Client: The target is a bacterial cupin: MKIKNFWFQEDMVPVQLDPMMSRKVLAHSEHMMSVELTMKKGGVAKLHQHVHEQMTYIVEGVFEFEVNGIKKVVKAGDALYMEPNVIHGMRCIESGKLVDIFTPRRDDLL

The starting nanobody, numbered sequentially, is: DVQLVESGGGLVQAGGSLGLSCAASGTIFKKYNMGWYRQAPGKQREMVATSLVGGRAAYADSAKGRFTISRDNAKNTVYLQMNSLKPEDTAVYYCNYQPPDPYLPGDDYWGQGTQVTVSS

A model of the two together, with the target as the first chain:
């Protein structure tokens, strides 16, 4: 079995989710995955839940996250943790990017 | 193909109650989050309540404590019980079925809307 240690952006395929939002799977193993979300001002990731544990790092821009009914504004350098099955979502206040890390791997994105 | 039909709208006095329902006609092959949105004249459409696939619900602040969403998966039907209605609840209410996760591509389904008017 071949382990892939290096993942280059030119080999990654963006998926347009709606006019304001696209995602790109970055690196993954069988057990974990990183995903980059790019979002324009006014974009919305509607409230949802999943079994996957999630950490989020804000690369640039300004977002309002709602996690378990609590809304907070986050900006570049901030991070979030979402436990399994927590209801969460967010909206984009200033265009930007964030990186999500999921465990286990989000096979539904592959 | 899925077509959504809302019912239960109408005129009601302030402080009153109204129940909305939305049923899918046609064949449903996917699980959806099912919800209610509303749009008052001159305003943007806003979420009121969402029933997630797993059975949990989320509410807008304006709806908490007054409105209750429920669903019957066997009938592909979502309900909104609205209590303690206020004139500011006057709007067209739209049923919405959406993919369960925003990171999956896929279109929402929307109903035609039902008018709710709350008189003072």
């Amino acid at each position: 079995m071949k382990i892939k240690n290096f993942w280059f952006q030119e080999d990654m395929v963006p998926v347009q989710l709606d006019p304001m939002m696209s995602r790109k799977v970055l690196a993954h193993s069988e057990h974990m995955m990183s995903v980059e979300l790019t979002m324009k001002k006014g974009g919305v990731a509607k409230l949802h839940q999943h079994v996957h544990e999630q950490m989020t790092y804000i690369v640039e821009g300004v977002f309002e996250f709602e996690v378990n009914g609590i809304k907070k504004v986050v900006k570049a350098g901030d991070a979030l943790y979402m436990e399994p099955n927590v209801i969460h979502g967010m909206r984009c206040i200033e265009s930007g990017k964030l990186v999500d890390i999921f465990t286990p791997r989000r096979d539904d994105l592959l | 193909d899925v077509q959504l039909v809302e019912s239960g709208g109408g005129l009601v006095q302030a402080g009153g109650s109204l129940g909305l329902s939305c049923a899918a006609s046609g064949t449903i092959f996917k699980k959806y989050n099912m919800g209610w949105y509303r749009q008052a004249p001159g305003k943007q459409r806003e979420m009121v309540a969402t029933s997630l696939v797993g059975g949990r619900a989320a509410y807008a602040d304006s709806a908490k404590g007054r409105f209750t969403i429920s669903r019957d998966n066997a009938k592909n039907t979502v309900y909104l019980q609205m209590n303690s209605l206020k004139p500011e609840d006057t709007a067209v209410y739209y049923c919405n079925y959406q993919p369960p996760d925003p990171y999956l591509p896929g279109d929402d389904y929307w109903g035609q809307g039902t008018q709710v008017t709350v008189s003072s």

Consultant: None of these binders has been made or tested, so structures and outcomes alike are predictions.

Client: True or false: L52F, R56S and N96E together would cost the binder some binding.

Consultant: False; predicted binding improves, making this the current lead. In the binder's CDR2 loop, Phe52 keeps leucine's contacts with target Gln49 and Ile87 and adds Leu47 and His48, while Ser56 gives up arginine's hydrogen bonds. In CDR3, Glu96 turns a glancing contact with target Lys46 into a salt bridge. The pose also shifts, so no single change can claim the credit.

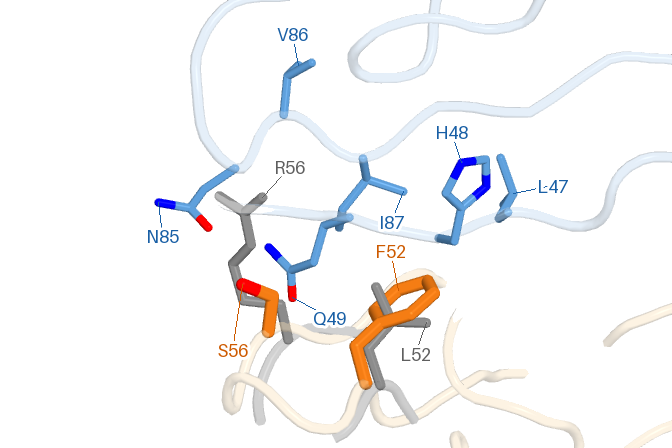
L52F and R56S are shown near target Leu47, Gln49 and Ile87, with old side chains gray, new ones orange and target residues blue. Throughout, dashed lines are the polar contacts of just the one model drawn; some don't hold up in repeat predictions, and the text doesn't count them.

Client: How does E96I, Y103R and D108N compare with the current lead?

Consultant: Its predicted affinity falls far short, with no reliable pose, so the lead stands. Binder Glu96 and Asp108 both pair with target Lys46, and these replacements remove their charges. Binder Tyr103 nestles against target Val35, Leu37, Phe102 and Leu109, a greasy pocket that probably suits arginine poorly.

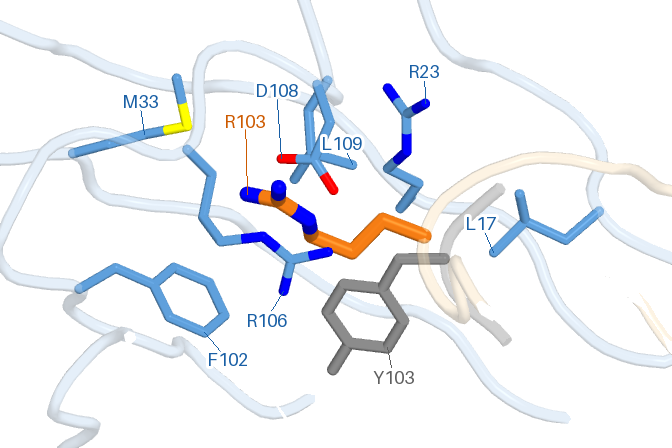
Y103R is overlaid on the earlier pose near target Arg23 and Phe102.

Client: What do P102M, Y103P and L104G do to binding strength?

Consultant: Predicted strength drops sharply, and the binder's placement is uncertain. In the lead, this CDR3 stretch rests Pro102 against target Ala45 and His48, and Leu104 against target Asp108. Proline at 103 lacks both tyrosine's aromatic ring and its hydroxyl, and may reshape the loop.

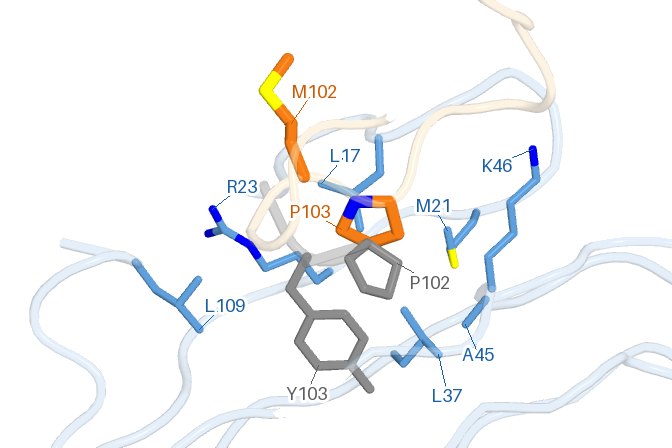
Y103P and P102M are overlaid on the earlier pose near target Leu37 and Ala45.

Client: If I drop K30R, S56Y and P102R, would I miss a better binder?

Consultant: No; modelled binding declines steeply, leaving no trustworthy pose. Binder Lys30 and Ser56 have little or no contact to lose, so I suspect the long, charged arginine replacing compact Pro102, though tyrosine could also crowd CDR2.

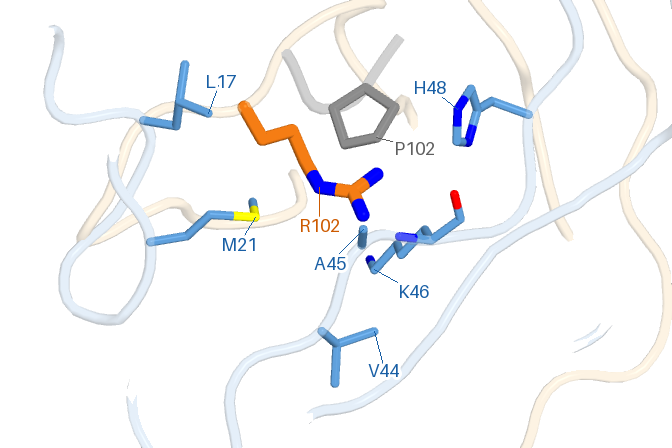
P102R is overlaid on the earlier pose near target Ala45 and His48.

Client: True or false: Y103F, L104F and D108G would weaken binding.

Consultant: True, much predicted binding is lost. Binder Phe103 stays in the pocket but lacks the hydroxyl for hydrogen bonding to target Asp100, and Gly108 forfeits a salt bridge to target Lys46. Binder Phe104 adds contact with target Leu109, apparently too little to offset those polar losses.

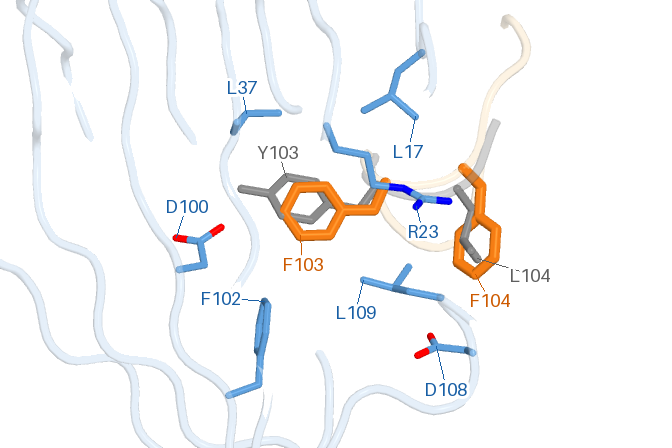
Y103F and L104F appear beside target Asp100 and Leu109.

Client: Where does F52W, G54T and S56H stand against the current lead?

Consultant: Far below it in computed affinity, without a dependable pose. All three CDR2 residues grow near target Gln49, where binder Phe52 already makes contact, so crowding is plausible.

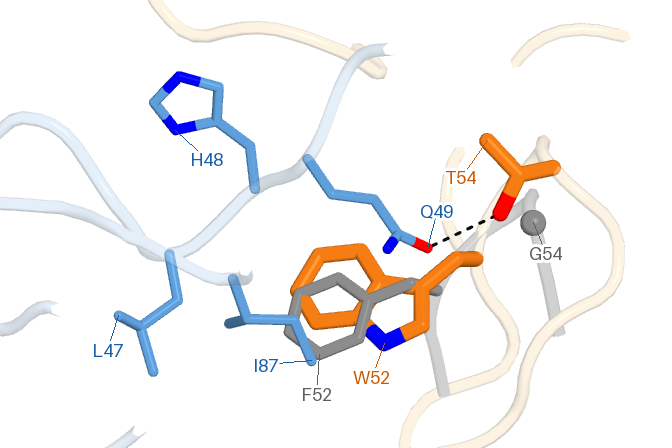
F52W and G54T appear beside target Gln49 and Ile87.

Client: Identify the impact of S56A, D101P and L104G.

Consultant: Expected binding decreases greatly, and no clear pose emerges. Binder Asp101 forms a salt bridge with target Arg106 that proline cannot make, and glycine removes Leu104's packing surface. Both could also alter CDR3's shape.

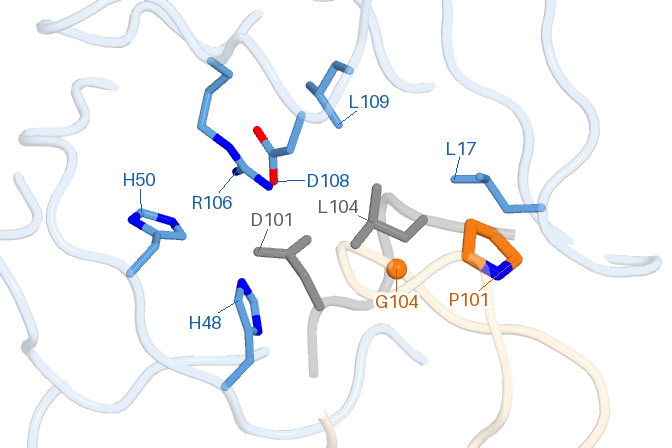
D101P and L104G are overlaid on the earlier pose near target Arg106 and Asp108.

Client: I'm tempted to skip P100N, Y103V and L104N. Would I lose a better binder?

Consultant: No; predicted binding is far weaker and the pose unresolved. Binder Pro100 only brushes target His48, so the likelier cost lies at 103, where valine seems too short to fill the pocket and cannot bond to target Asp100.

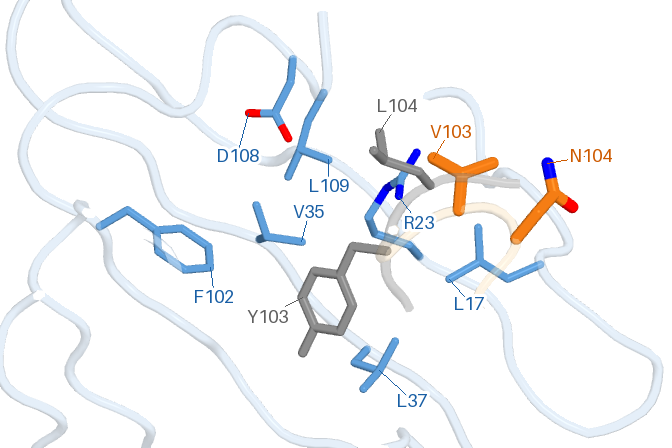
Y103V and L104N appear near target Val35, Leu37 and Leu109.

Client: True or false: G55F, S56A and Y103I would cost some binding.

Consultant: True, and the predicted loss is large, with no convincing pose. Isoleucine keeps binder position 103 hydrophobic, hinting that greasiness alone is insufficient, although a bulky Phe55 near target Gln49 may contribute.

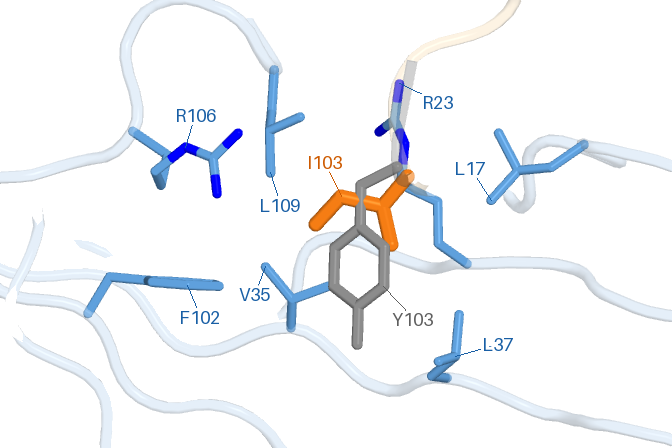
Y103I appears near target Val35, Leu37 and Phe102.

Client: How does the round with N33H, A57M and A58K compare?

Consultant: It falls short of the current lead in predicted affinity. Binder Lys58 gains packing against target Leu47 and a salt bridge to Glu66. Binder His33 stays marginal, Met57 loses a faint touch on target Ile87, and the binder's Leu104 moves from target Asp108 to Leu109. These contacts don't explain the decline.

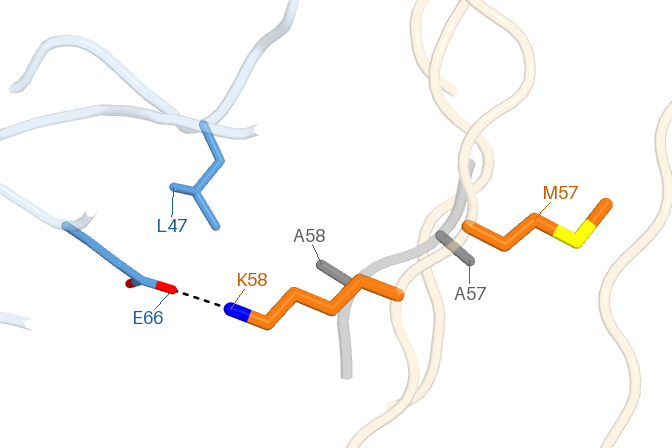
A58K and A57M are shown with target Leu47 and Glu66.

Client: What is the effect of G54Q, A58I and D101E?

Consultant: Computed binding strength increases, and all three join the current lead. Where glycine only grazed target Gln49, binder Gln54 lies against it and hydrogen bonds to its backbone, a plausible source of the gain. Binder Ile58 remains peripheral, while Glu101 keeps the bridge to target Arg106 despite nearing the like charge of target Asp108.

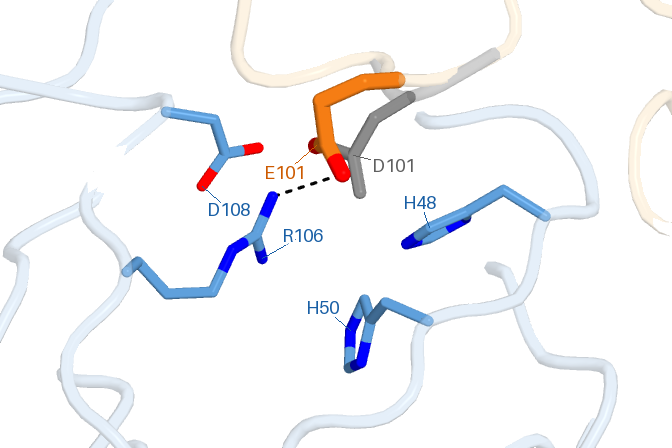
D101E appears beside target Arg106 and Asp108.

Client: Would leaving out Q54I, P100Q and D108W mean missing a better binder?

Consultant: No; predicted binding falls a long way. Binder Ile54 still touches target Gln49 but loses the hydrogen bond, and Trp108 leans on target Lys46 without a salt bridge. Binder position 100 stays marginal. Packing seems a poor substitute for those polar partnerships.

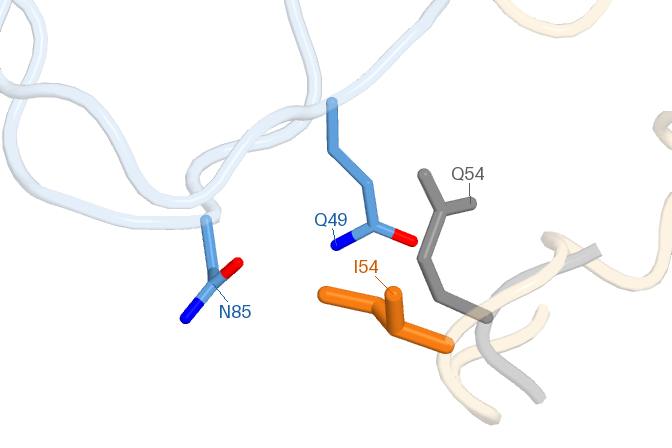
Q54I appears beside target Gln49 and Asn85.

Client: True or false: Y103W, L104F and G106P would reduce binding.

Consultant: True, heavily so in the prediction, which offers no settled pose. Tryptophan may be too large for binder Tyr103's pocket, and lacks its hydroxyl. Binder Gly106 has no lasting contact, but proline there could distort CDR3.

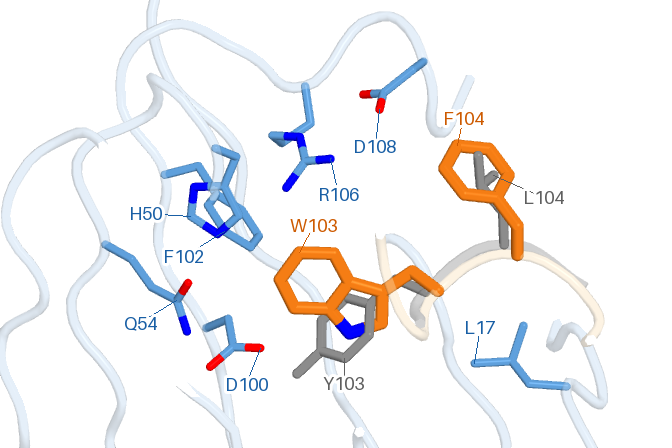
Y103W and L104F appear near target Asp100 and Phe102.

Client: How does E96Y, E101W and D108W measure up to the current lead?

Consultant: Its modelled affinity is far lower, and it cannot be placed with confidence. Aromatics replace the three binder acids that pair with target Lys46 and Arg106, so lost charge matching and added bulk are both suspects.

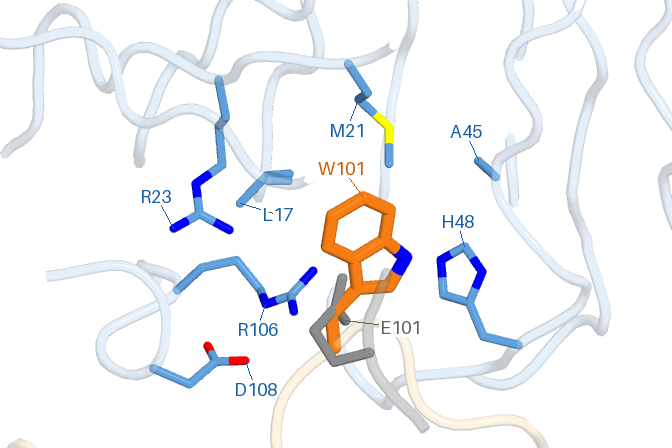
E101W is shown with target His48 and Arg106.

Client: Identify the impact of Q98G, P99N and L104S.

Consultant: Predicted binding strengthens, and this becomes the current lead. Binder position 98 still skims target Lys46, 99 still has no stable contact, and Ser104 trades leucine's packing on target Leu109 for light touches there and nearby. The contacts don't account for the gain; perhaps CDR3 settles more easily.

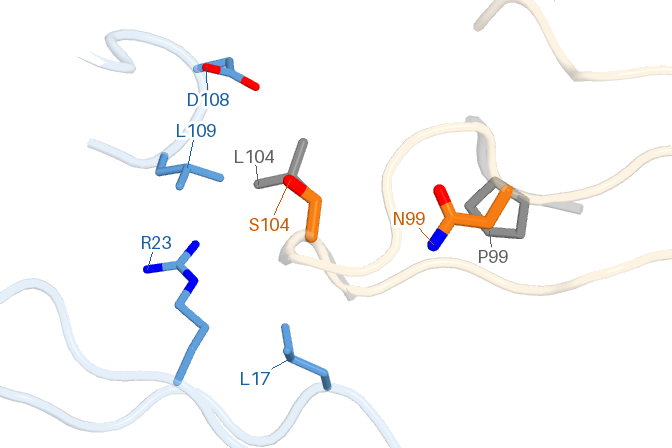
L104S and P99N are shown with target Leu17, Asp108 and Leu109.

Client: Can I drop F52L, S56T and E101Y without missing a better binder?

Consultant: You can; expected binding is much weaker. Binder Leu52 contacts target Gln49 instead of Leu47, His48 and Ile87, and Tyr101 loses the bridge to target Arg106. Binder Thr56 keeps the hydrogen bond serine now makes to target Gln49 and, like Ile58, gains packing, apparently without compensating.

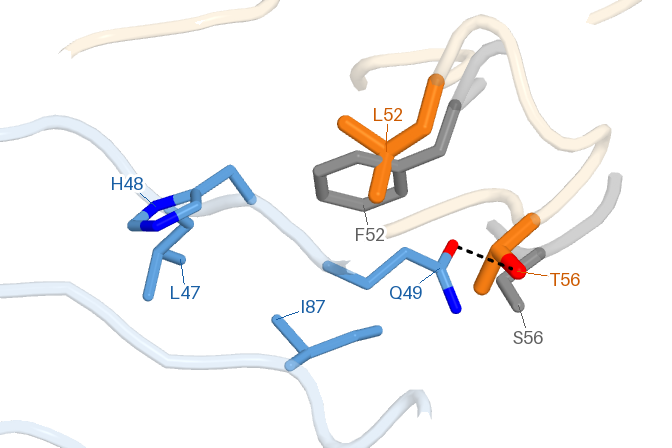
F52L and S56T appear beside target Leu47, Gln49 and Ile87.

Client: True or false: N33R, I58V and Y103W would sacrifice binding.

Consultant: True; predicted binding drops greatly, and the pose is doubtful. Binder Asn33 and Ile58 only graze target Leu47, so suspicion again falls on tryptophan in Tyr103's pocket, though neither tryptophan round isolates it.

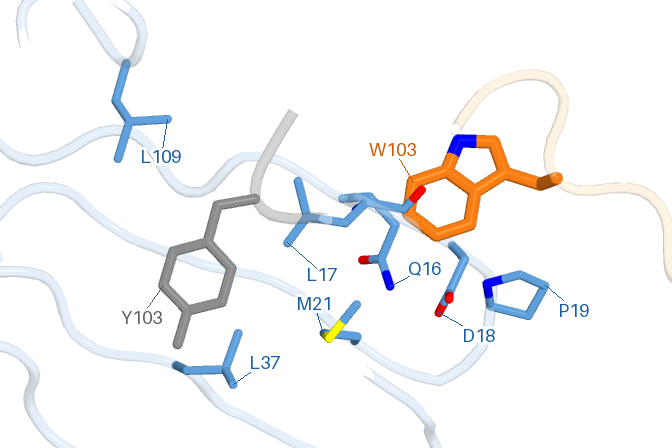
Y103W is overlaid on the earlier pose near target Leu17, Met21 and Leu37.

Client: How does F52D, Q54G and E96N compare with the current lead?

Consultant: It falls far short in computed affinity, with no credible pose. The changes remove the binder's ring against target Leu47, His48 and Ile87, a side chain bonding to Gln49, and an acid paired with Lys46. Any of these could matter.

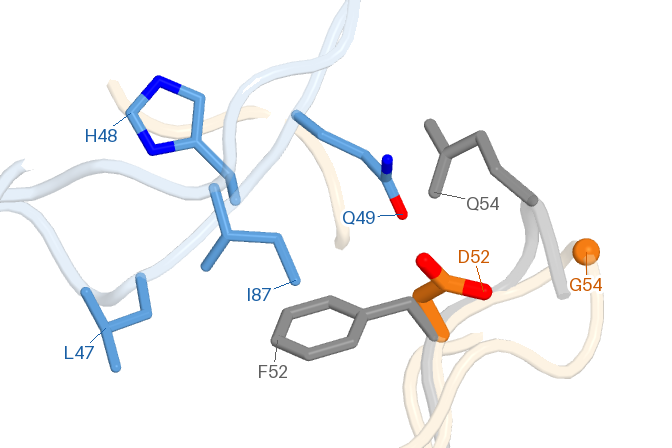
F52D and Q54G are overlaid on the earlier pose near target Leu47, Gln49 and Ile87.

Client: Which design is best overall?

Consultant: The one carrying L52F, G54Q, R56S, A58I, N96E, Q98G, P99N, D101E and L104S. It has a confidently modelled interface and is predicted to bind far better than the start: DVQLVESGGGLVQAGGSLGLSCAASGTIFKKYNMGWYRQAPGKQREMVATSFVQGSAIYADSAKGRFTISRDNAKNTVYLQMNSLKPEDTAVYYCEYGNPEPYSPGDDYWGQGTQVTVSS

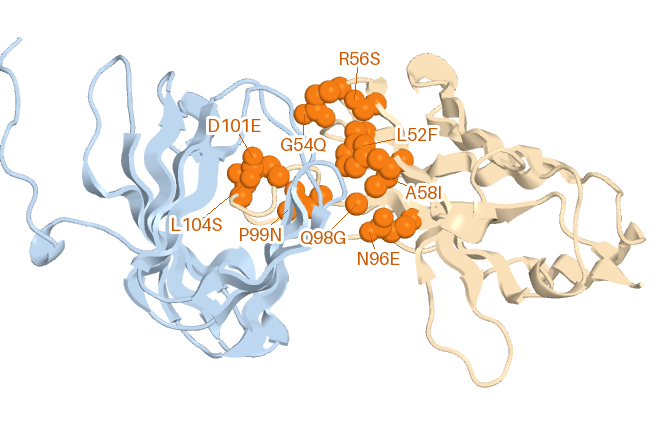
The final complex shows the target in pale blue and the binder in pale orange, with changed side chains as orange spheres.

Client: What does this target want from a binder?

Consultant: The predictions favor a CDR3 with tyrosine at 103, its ring in the hydrophobic pocket, its hydroxyl bonded to target Asp100 and its backbone to target Arg23. Around it, binder Pro102 rests on target Ala45 and His48, and binder Pro105 on target Val15 and Leu17. They favor acids at binder 96 and 108 for target Lys46, and at 101 for target Arg106. In CDR2, they favor phenylalanine at 52 against target Leu47, His48 and Ile87, with polar side chains at 54 and 56 bonding to target Gln49.

They disfavor designs that replace Tyr103, even with another aromatic, remove those acids, or put long side chains at 102. Because every round combines changes, each preference remains an inference.